Mutating a minibinder against a bacterial LAGLIDADG homing endonuclease domain protein

The target was a bacterial homing endonuclease LAGLIDADG domain-containing protein, with this sequence: MNTPPSIGWYLSGFSDGEGSFNVSLRQRPDHKLQWQVVLTFNVAQRDVTNLLLLQEHLQCGRLQRRSDGVHYFVVTNYVEIVEKVFPFFERFPFQSESKTKNFALFKQIAAIVYSGEHLARKGFMRIIELREKLNEGRGRKRKYEKQDVVEDFERILRNQTSDKQKLSA

The starting design was a 70-residue helical minibinder: SLLAFFLDDPDMQYYYGDDFAEMIAALAAKGRSFSDVENDEEFSNAFLDRFFNDDAEDAFDAFYDYYINQ

Here is the predicted structure of the unmutated complex.
Amino acid sequence: MNTPPSIGWYLSGFSDGEGSFNVSLRQRPDHKLQWQVVLTFNVAQRDVTNLLLLQEHLQCGRLQRRSDGVHYFVVTNYVEIVEKVFPFFERFPFQSESKTKNFALFKQIAAIVYSGEHLARKGFMRIIELREKLNEGRGRKRKYEKQDVVEDFERILRNQTSDKQKLSA
Amino acid sequence: SLLAFFLDDPDMQYYYGDDFAEMIAALAAKGRSFSDVENDEEFSNAFLDRFFNDDAEDAFDAFYDYYINQ
């Protein structure tokens, strides 16, 4: 996508103020991997204009309208995040310290997922460590504590060969 | 609707489809349907905010705390 610099910097400033990079961990005992890492980039806005512009220049993502008129722009496909979202914000970097730090952390996590390294102990542990730093100071409570996730992942790896032979995978 | 937002998108369905199926089943065990959640606009809007601004797990926990684990 050939984005004019004025539009690129406008959308970067908008996303710096309103955008969010999130990492969710999913415990799926019925799946062969047991843990999923879900990456999202999203922006919420009542006026849809900038969300449509963002969608146009990122060439990915979808819109969802909430019952009270707020719109969400959401990208949940990690290939599109790495191949479309990241190059855009690398060309037009965030200016705030907090967004810059969060983007760098999110990129490190996304690289581990993109390469498949999150399926091994070392890569998954690295994601957990990075995720602890992501959006630091928000005050929210996480469902899964770091130690509990680590212990469960190690248990799964010890048992994975037997479970795979029982599943058609 | 809230349910359609998650279940009509292939990526969201892939990641969260089973979670919503479990939520629907848990509500049904209490004699309720997911329309109860969608008609509660304040909760539904808060669910989306938590899902995208905090963490998906926090949104699911809030659902179970409010509708199931009474």
């Amino acid at each position: 996508m050939n984005t004019p610099p004025s539009i690129g910097w406008y959308l970067s400033g908008f996303s710096d103020g309103e955008g969010s990079f999130n990492v969710s961990l999913r415990q799926r005992p019925d799946h062969k991997l047991q843990w999923q890492v879900v990456l999202t980039f999203n922006v919420a806005q009542r006026d849809v204009t900038n969300l449509l512009l963002l969608q146009e220049h990122l060439q990915c993502g979808r819109l969802q309208r909430r019952s009270d008129g707020v719109h969400y722009f959401v990208v949940t496909n990690y290939v599109e995040i790495v191949e479309k979202v990241f190059p855009f914000f690398e060309r037009f970097p965030f200016q705030s310290e907090s967004k810059t730090k969060n983007f760098a952390l999110f990129k490190q996590i996304a690289a581990i997922v993109y390469s498949g390294e999150h399926l091994a102990r070392k890569g998954f542990m690295r994601i957990i460590e990075l995720r602890e730093k992501l959006n630091e100071g928000r005050g929210r409570k996480r469902k899964y504590e770091k130690q509990d996730v680590v212990e469960d992942f190690e248990r799964i790896l010890r048992n994975q060969t037997s479970d795979k032979q029982k599943l058609s995978a | 609707s809230l349910l359609a937002f998650f279940l009509d998108d292939p990526d969201m369905q892939y990641y969260y489809g089973d979670d919503f199926a479990e939520m629907i089943a848990a509500l049904a065990a209490k004699g309720r349907s997911f329309s109860d959640v969608e008609n509660d606009e304040e909760f539904s809007n808060a669910f989306l905010d938590r899902f995208f601004n905090d963490d998906a797990e926090d949104a699911f926990d809030a659902f179970y705390d409010y509708y199931i684990n009474q």

The site spanned the target's strands and neighbouring loops. Target residues V38, Y72, V74 and T76 offered surface for nonpolar side chains, while R26, R28, R62, R66, R140 and K143 supplied positive charge. The binder faced them mostly with aromatic and acidic residues.

All structures and outcomes here were computed, not measured. Mutations were always in the binder, and each variant was compared with the template, the best design up to that point.

1. The first variant combined D55T, F60D and D61N. Binder D55 and D61 had formed salt bridges with target R131 and K143 respectively, and F60 had grazed target R26. The mutations rendered the binder far less potent in predicted binding. No reliable complex emerged. Losing the bridges, or putting charge in place of a ring that may have supported the fold, could explain this.

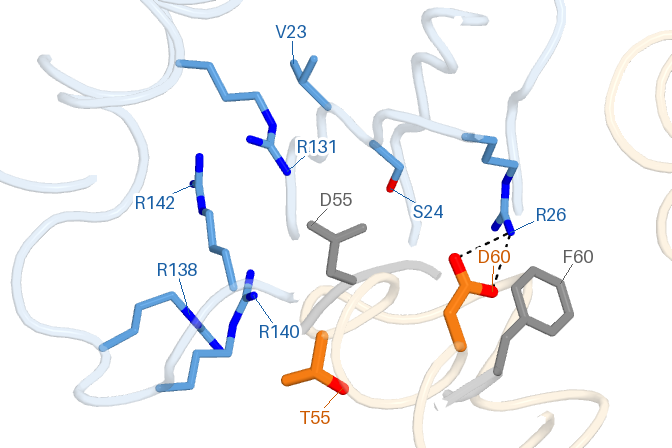
D55T and F60D are shown near target R26, R131 and R140, with old side chains gray, new ones orange and target residues blue. These views use one predicted model apiece and draw its polar contacts as dashes; only those that persist from model to model count as bonds in the text.

2. F5Y and D49M came next. Binder F5 had rested against target R62 and Q64, while D49 had paired with target R66 and hydrogen-bonded to Y72. As a result of the mutations, predicted affinity fell sharply. The binder could not be placed with confidence. Methionine cannot form a salt bridge, and the added hydroxyl may have fitted poorly.

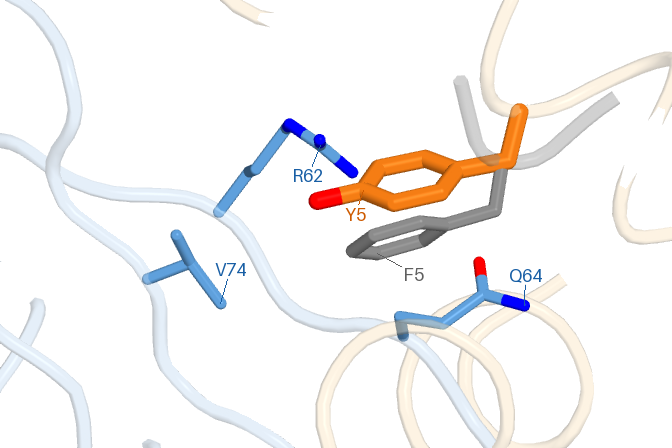
F5Y is shown near target R62, Q64 and V74, with the variant laid onto the earlier design's pose.

3. Y16F and N45E altered a tyrosine lying against target R26 and V38, and an asparagine that touched target R66 and hydrogen-bonded to S67. Afterwards, the binder was expected to bind much more loosely. Its position was uncertain, so contacts offered no explanation, although both mutations removed a hydrogen-bond donor.

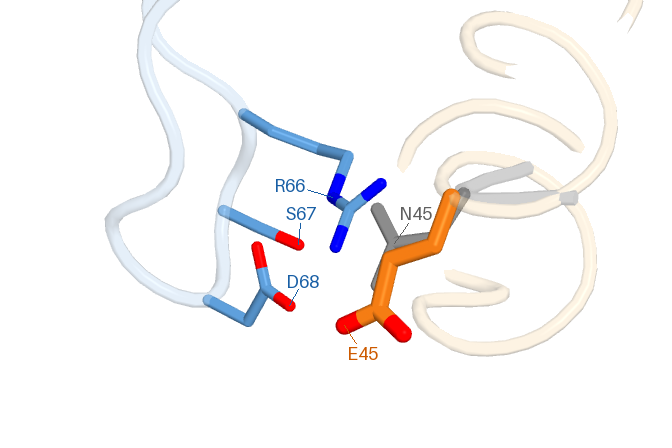
N45E is shown beside target R66, S67 and D68.

4. D11Y and Y14I replaced residues that had touched target N77 and, faintly, Q36. This variant underperformed the template in modelled binding. It gave no dependable pose. The bulk of tyrosine or the branching of isoleucine may have suited binder helix 2 poorly.

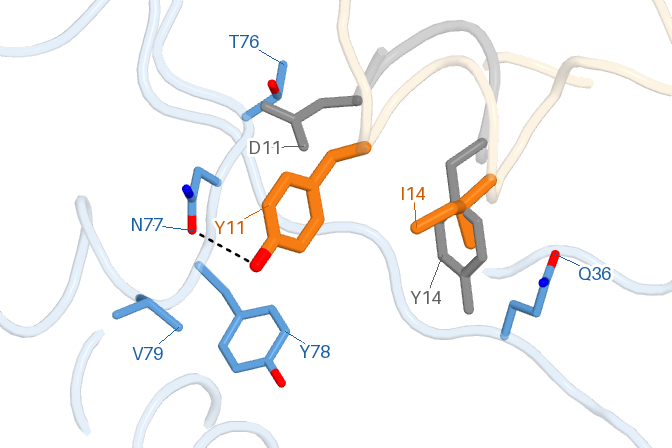
D11Y and Y14I are shown with target Q36, T76 and N77.

5. N39E, D49E and E57D were made together. Binder N39 had lacked a lasting target contact, D49 had bonded to target R66 and Y72, and E57 had leaned on target K143 and Y144. The mutations rendered the binder more potent in predicted binding, and this variant became the template. Binder D57 kept touching target K143, and gained a salt bridge to R26 and a hydrogen bond to Y144, while binder E49 retained only glancing contacts. The shorter acid at 57 may have placed its charge better, but no mutation was tested alone.

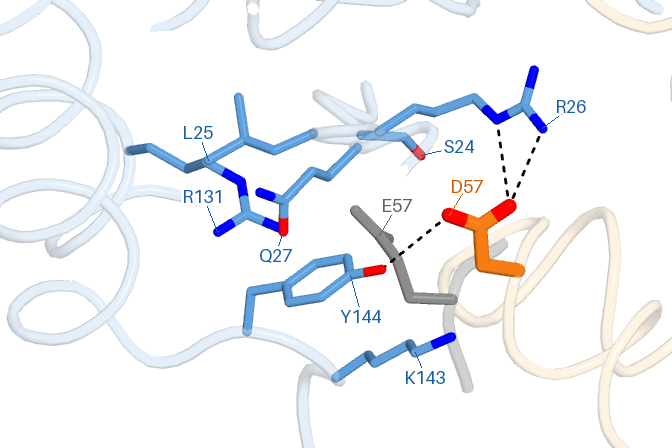
E57D is shown among target R26, K143 and Y144.

6. D18L, R50A and D58T changed peripheral positions. In this template, binder D18 had brushed target R28, R50 had no regular partner, and D58 had skimmed target K141 and K143. Computed affinity roughly held, and the template was kept. Binder L18 and T58 also touched the target only lightly. Elsewhere, binder E49 gained bonds to target R66 and Y72 while binder M12 left target T76, so gains and losses may have cancelled.

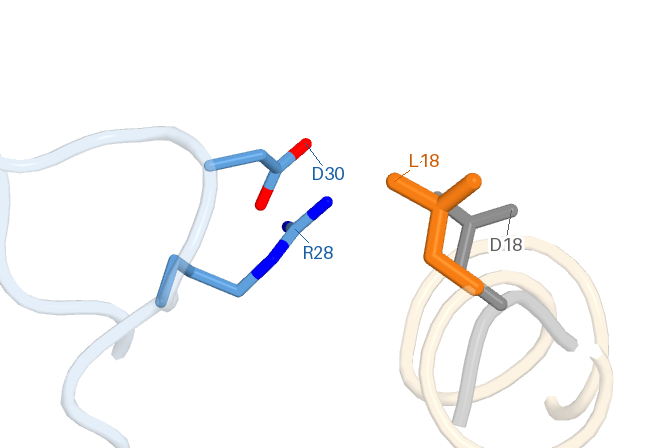
D18L is shown beside target R28 and D30.

7. D11E, Y15F and D19L all lay in binder helix 2. D11 had hydrogen-bonded to target N77, Y15 had contacted target R26 and V38, and D19 had formed a salt bridge with that same arginine. After these mutations, the binder was predicted to bind far more loosely. No trustworthy pose was found. Removing the acid beside target R26 was one plausible cause.

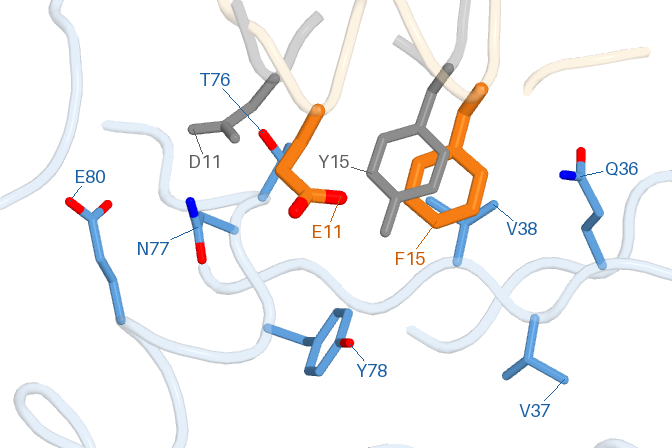
Y15F and D11E are shown with target V38, N77 and E80.

8. N53D and D58T altered residues in faint contact with the target, the first at R140 and the second at K141 and K143. The variant far outperformed the template in modelled binding and replaced it. The backbones of binder D53 and F52 now hydrogen-bonded to target R140, binder D54 met target K141, and binder M12 reached target V74, although binder D57 lost its bond to target Y144. An acid at 53 may have helped draw in this basic loop, but its effect was not separated from that of D58T.

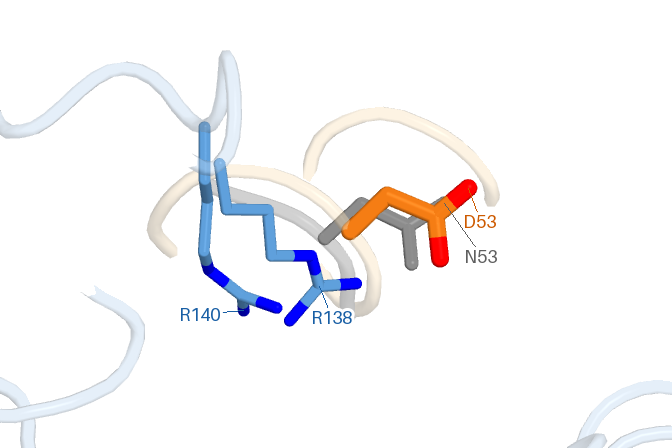
N53D is shown near target R138 and R140.

9. Y14K and D18P followed. Binder Y14 had grazed target Q36, and D18, in the new template, had formed a salt bridge with target R28 near the like-charged D30. The mutations rendered the binder much less potent in predicted binding. Binder K14 found no stable partner, and P18 touched target R28 without pairing charges. Proline lacks a backbone NH and may also have disturbed helix 2.

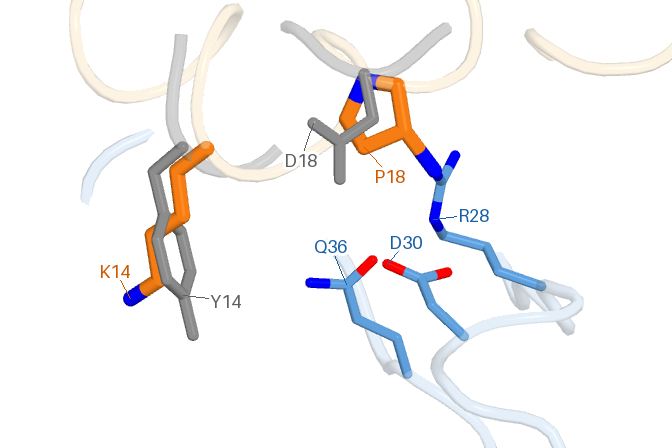
D18P and Y14K are shown with target R28, D30 and Q36.

10. D18P was tried with A29E and E38D. Of the original residues, only D18 had engaged the target consistently, through its bridge to R28. As a result, predicted affinity dropped steeply. Proline again lay against target R28, and hydrogen bonds from binder F5 to target R62 and binder D11 to target N77 disappeared. A second large loss cast suspicion on proline, without isolating it.

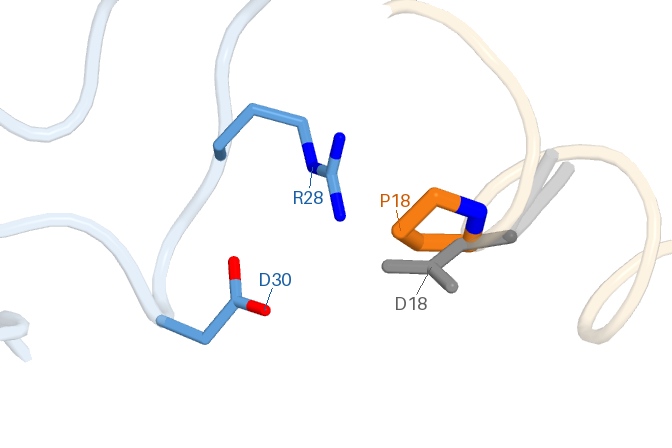
D18P is shown next to target R28 and D30.

11. S1Q, F5S and D19E were combined. Binder S1 had brushed target Q64, F5 had nestled against target R62, L63, Q64 and V74, and D19 had paired with target R26. Afterwards, much looser binding was expected. Binder Q1 remained marginal, S5 kept only a hydrogen bond to target Q64, and M12 lost target V74 and T76. Binder E19 bridged both target R26 and R28, but added charge pairing apparently could not make up for lost nonpolar contact.

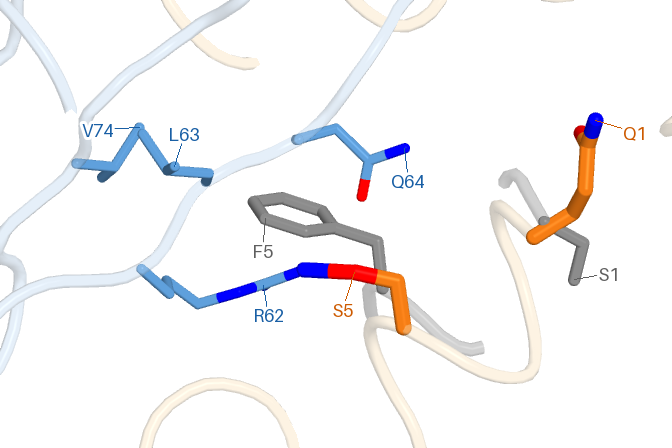
F5S and S1Q are shown with target R62, L63, Q64 and V74.

12. I24V and D36E changed residues with no persistent target contact. The variant underperformed the template in predicted binding. Neither new residue engaged the target, yet binder F5 lost its backbone hydrogen bond to target R62, and binder M12 slipped off target V74. The effect was probably indirect, perhaps through the packing of the binder's helices.

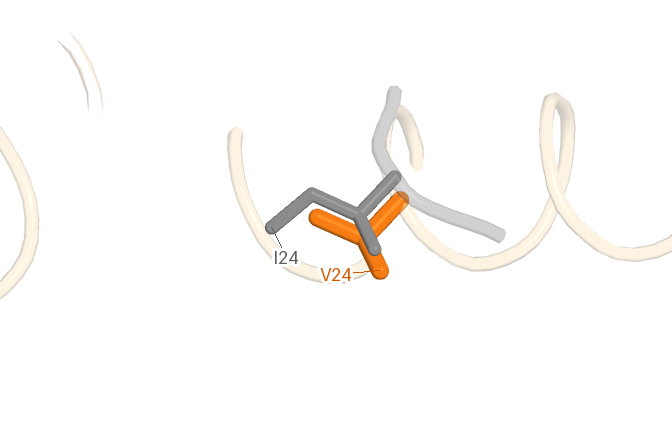
I24V is shown with no target residue close enough to be drawn.

13. F5Y, L48F and E49D came next. Binder F5 had covered target R62 through Q64 and V74, L48 had rested on target Q64 and R66, and E49 had skimmed target R66 and Y72. The mutations rendered the binder far less potent in modelled binding. Binder D49 recovered its bonds to target R66 and Y72, and binder F48 also reached Y72. However, binder Y5 lost target L63, V74 and the backbone bond to R62. The larger side chains may have shifted the fit.

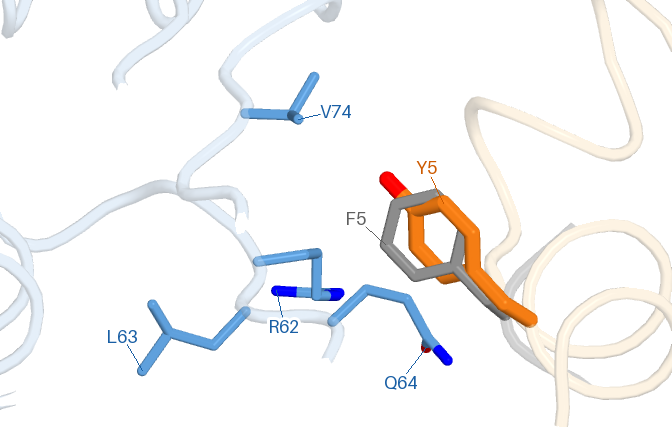
F5Y is shown against target R62, L63, Q64 and V74.

14. A4E and D9E both lay near target R62, which binder A4 had grazed and D9 had held in a salt bridge. With these mutations, computed affinity decreased greatly. Binder E9 kept the bridge and E4 found no partner, while F5 lost its backbone bond to target R62 and M12 lost target V74. The longer side chains may have displaced this end of the binder.

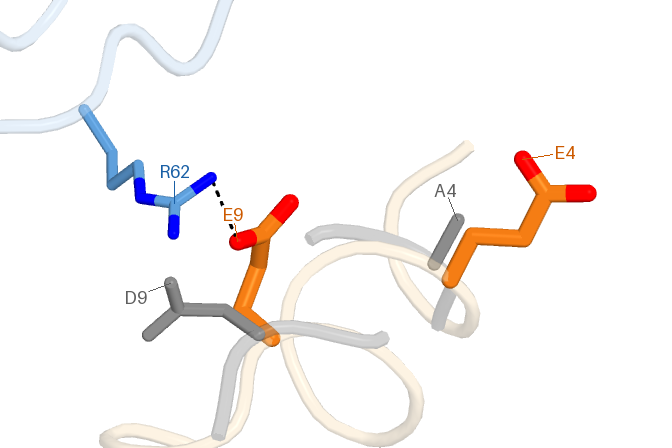
D9E and A4E are shown around target R62.

15. F5L, Y15E and D18N were made together. Binder F5 had occupied the patch around target L63, Y15 had lain across target Q36, V38 and T76, and D18 had paired with target R28. After the mutations, the binder was predicted to bind far more loosely. L5 reached only target Q64, E15 hydrogen-bonded to target Q36 but lost T76, and N18 made only glancing contacts. Reduced packing and the missing salt bridge could both have contributed.

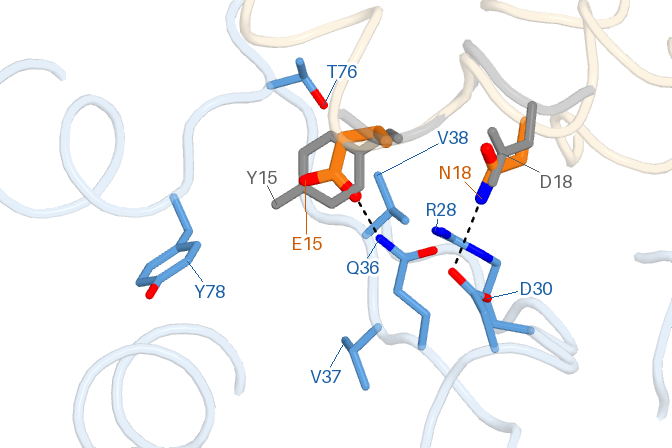
Y15E and D18N are shown with target R28, Q36, V38 and T76.

16. A4T, D9V and F52M followed. Binder A4 had brushed target R62, D9 had bridged to it, and F52 had lain against target Y72 and V74 with its backbone bonded to R140. The variant fell short of the template in modelled binding. T4 made no lasting contact, and V9 touched target R62 without a bridge. M52 kept target Y72 and V74, but its backbone bonded to N22 and N42 instead. This rearrangement apparently did not repay the bonds lost at target R62 and R140.

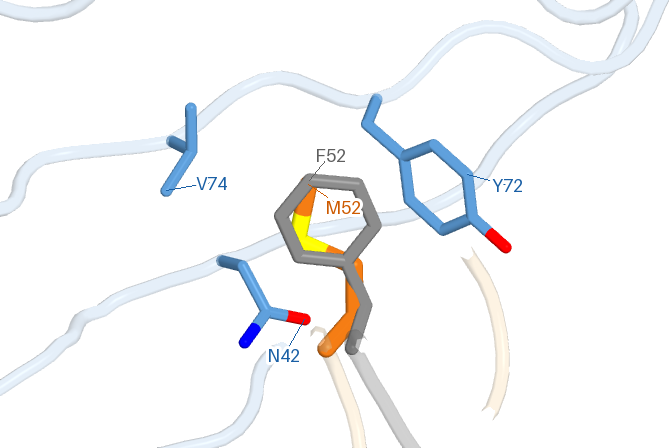
F52M is shown beside target N42, Y72 and V74.

17. E39D, D53N and D55G were combined. Binder E39 had no regular partner, D53 had bonded through its backbone to target R140, and D55 had hydrogen-bonded to the backbone of target K143. The mutations rendered the binder much less potent in predicted binding. None of the new residues held the target, and binder F52 also lost target R140. Less negative charge and a flexible glycine may together have released the basic loop.

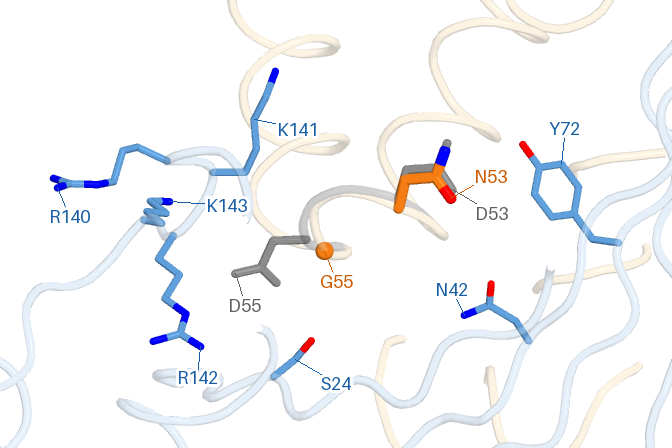
D55G and D53N are shown near target R140, K141, R142 and K143.

18. Y15F and E-for-D exchange D57E altered the tyrosine lying across target Q36, V38 and T76, and the acid that bridged target R26 and touched K143. As a result, predicted affinity fell sharply. Both new residues kept those contacts, and E57 added target Y144, so the local contacts did not explain the loss. Binder M12 left target V74 and binder L48 left target Q64, suggesting a wider shift.

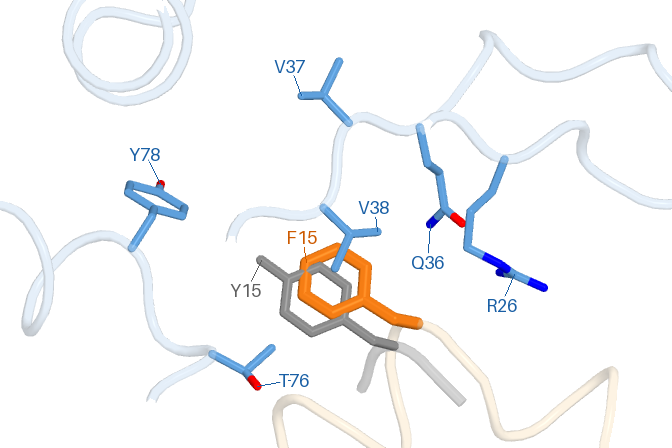
Y15F is shown with target R26, Q36, V38 and T76.

The best design overall was variant 8, which carried N39E, D49E, N53D, E57D and D58T. It had a confidently modelled interface and was predicted to bind far better than the start. Its sequence was: SLLAFFLDDPDMQYYYGDDFAEMIAALAAKGRSFSDVEEDEEFSNAFLERFFDDDADTAFDAFYDYYINQ

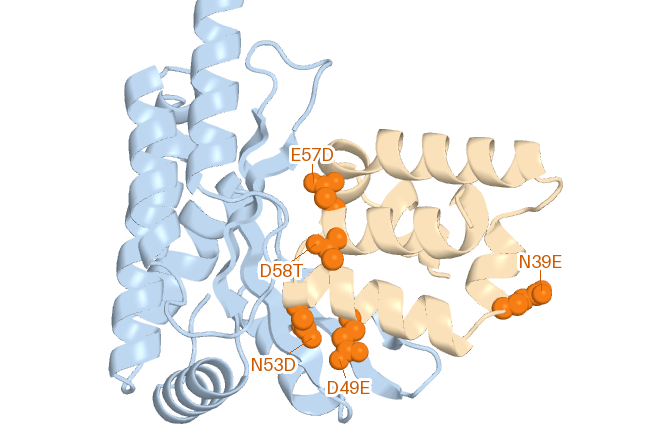
The whole final complex is shown with the target pale blue, the binder pale orange and the side chains that differ from the start as orange spheres.

The predictions favored a binder that laid nonpolar side chains on the target's strands and met the surrounding positive charge with acids. Binder F5 covered target R62 through Q64 and V74, M12 sat on target V74 and T76, and Y15 spanned target Q36, V38 and T76. From helix 4, binder L48 met target Q64 and R66, F52 met target Y72 and V74, and the polar N45 hydrogen-bonded to target S67.

The favored acids at the interface were mostly aspartates: binder D9 for target R62, D18 for target R28, D19 and D57 for target R26, and D53 through D55 with D61 for the target loop from R140 to K143. Because mutations always came in groups, these preferences remained inferences.

The predictions disfavored variants that replaced binder F5 or Y15, put proline in helix 2, lengthened the acids at 9 or 57, or removed the acid at 55. Extra salt bridges did not ensure better predicted binding, and many weaker variants lost the contact between binder M12 and target V74 although M12 itself was unchanged. What the predictions rewarded was charge pairing that left the nonpolar packing intact.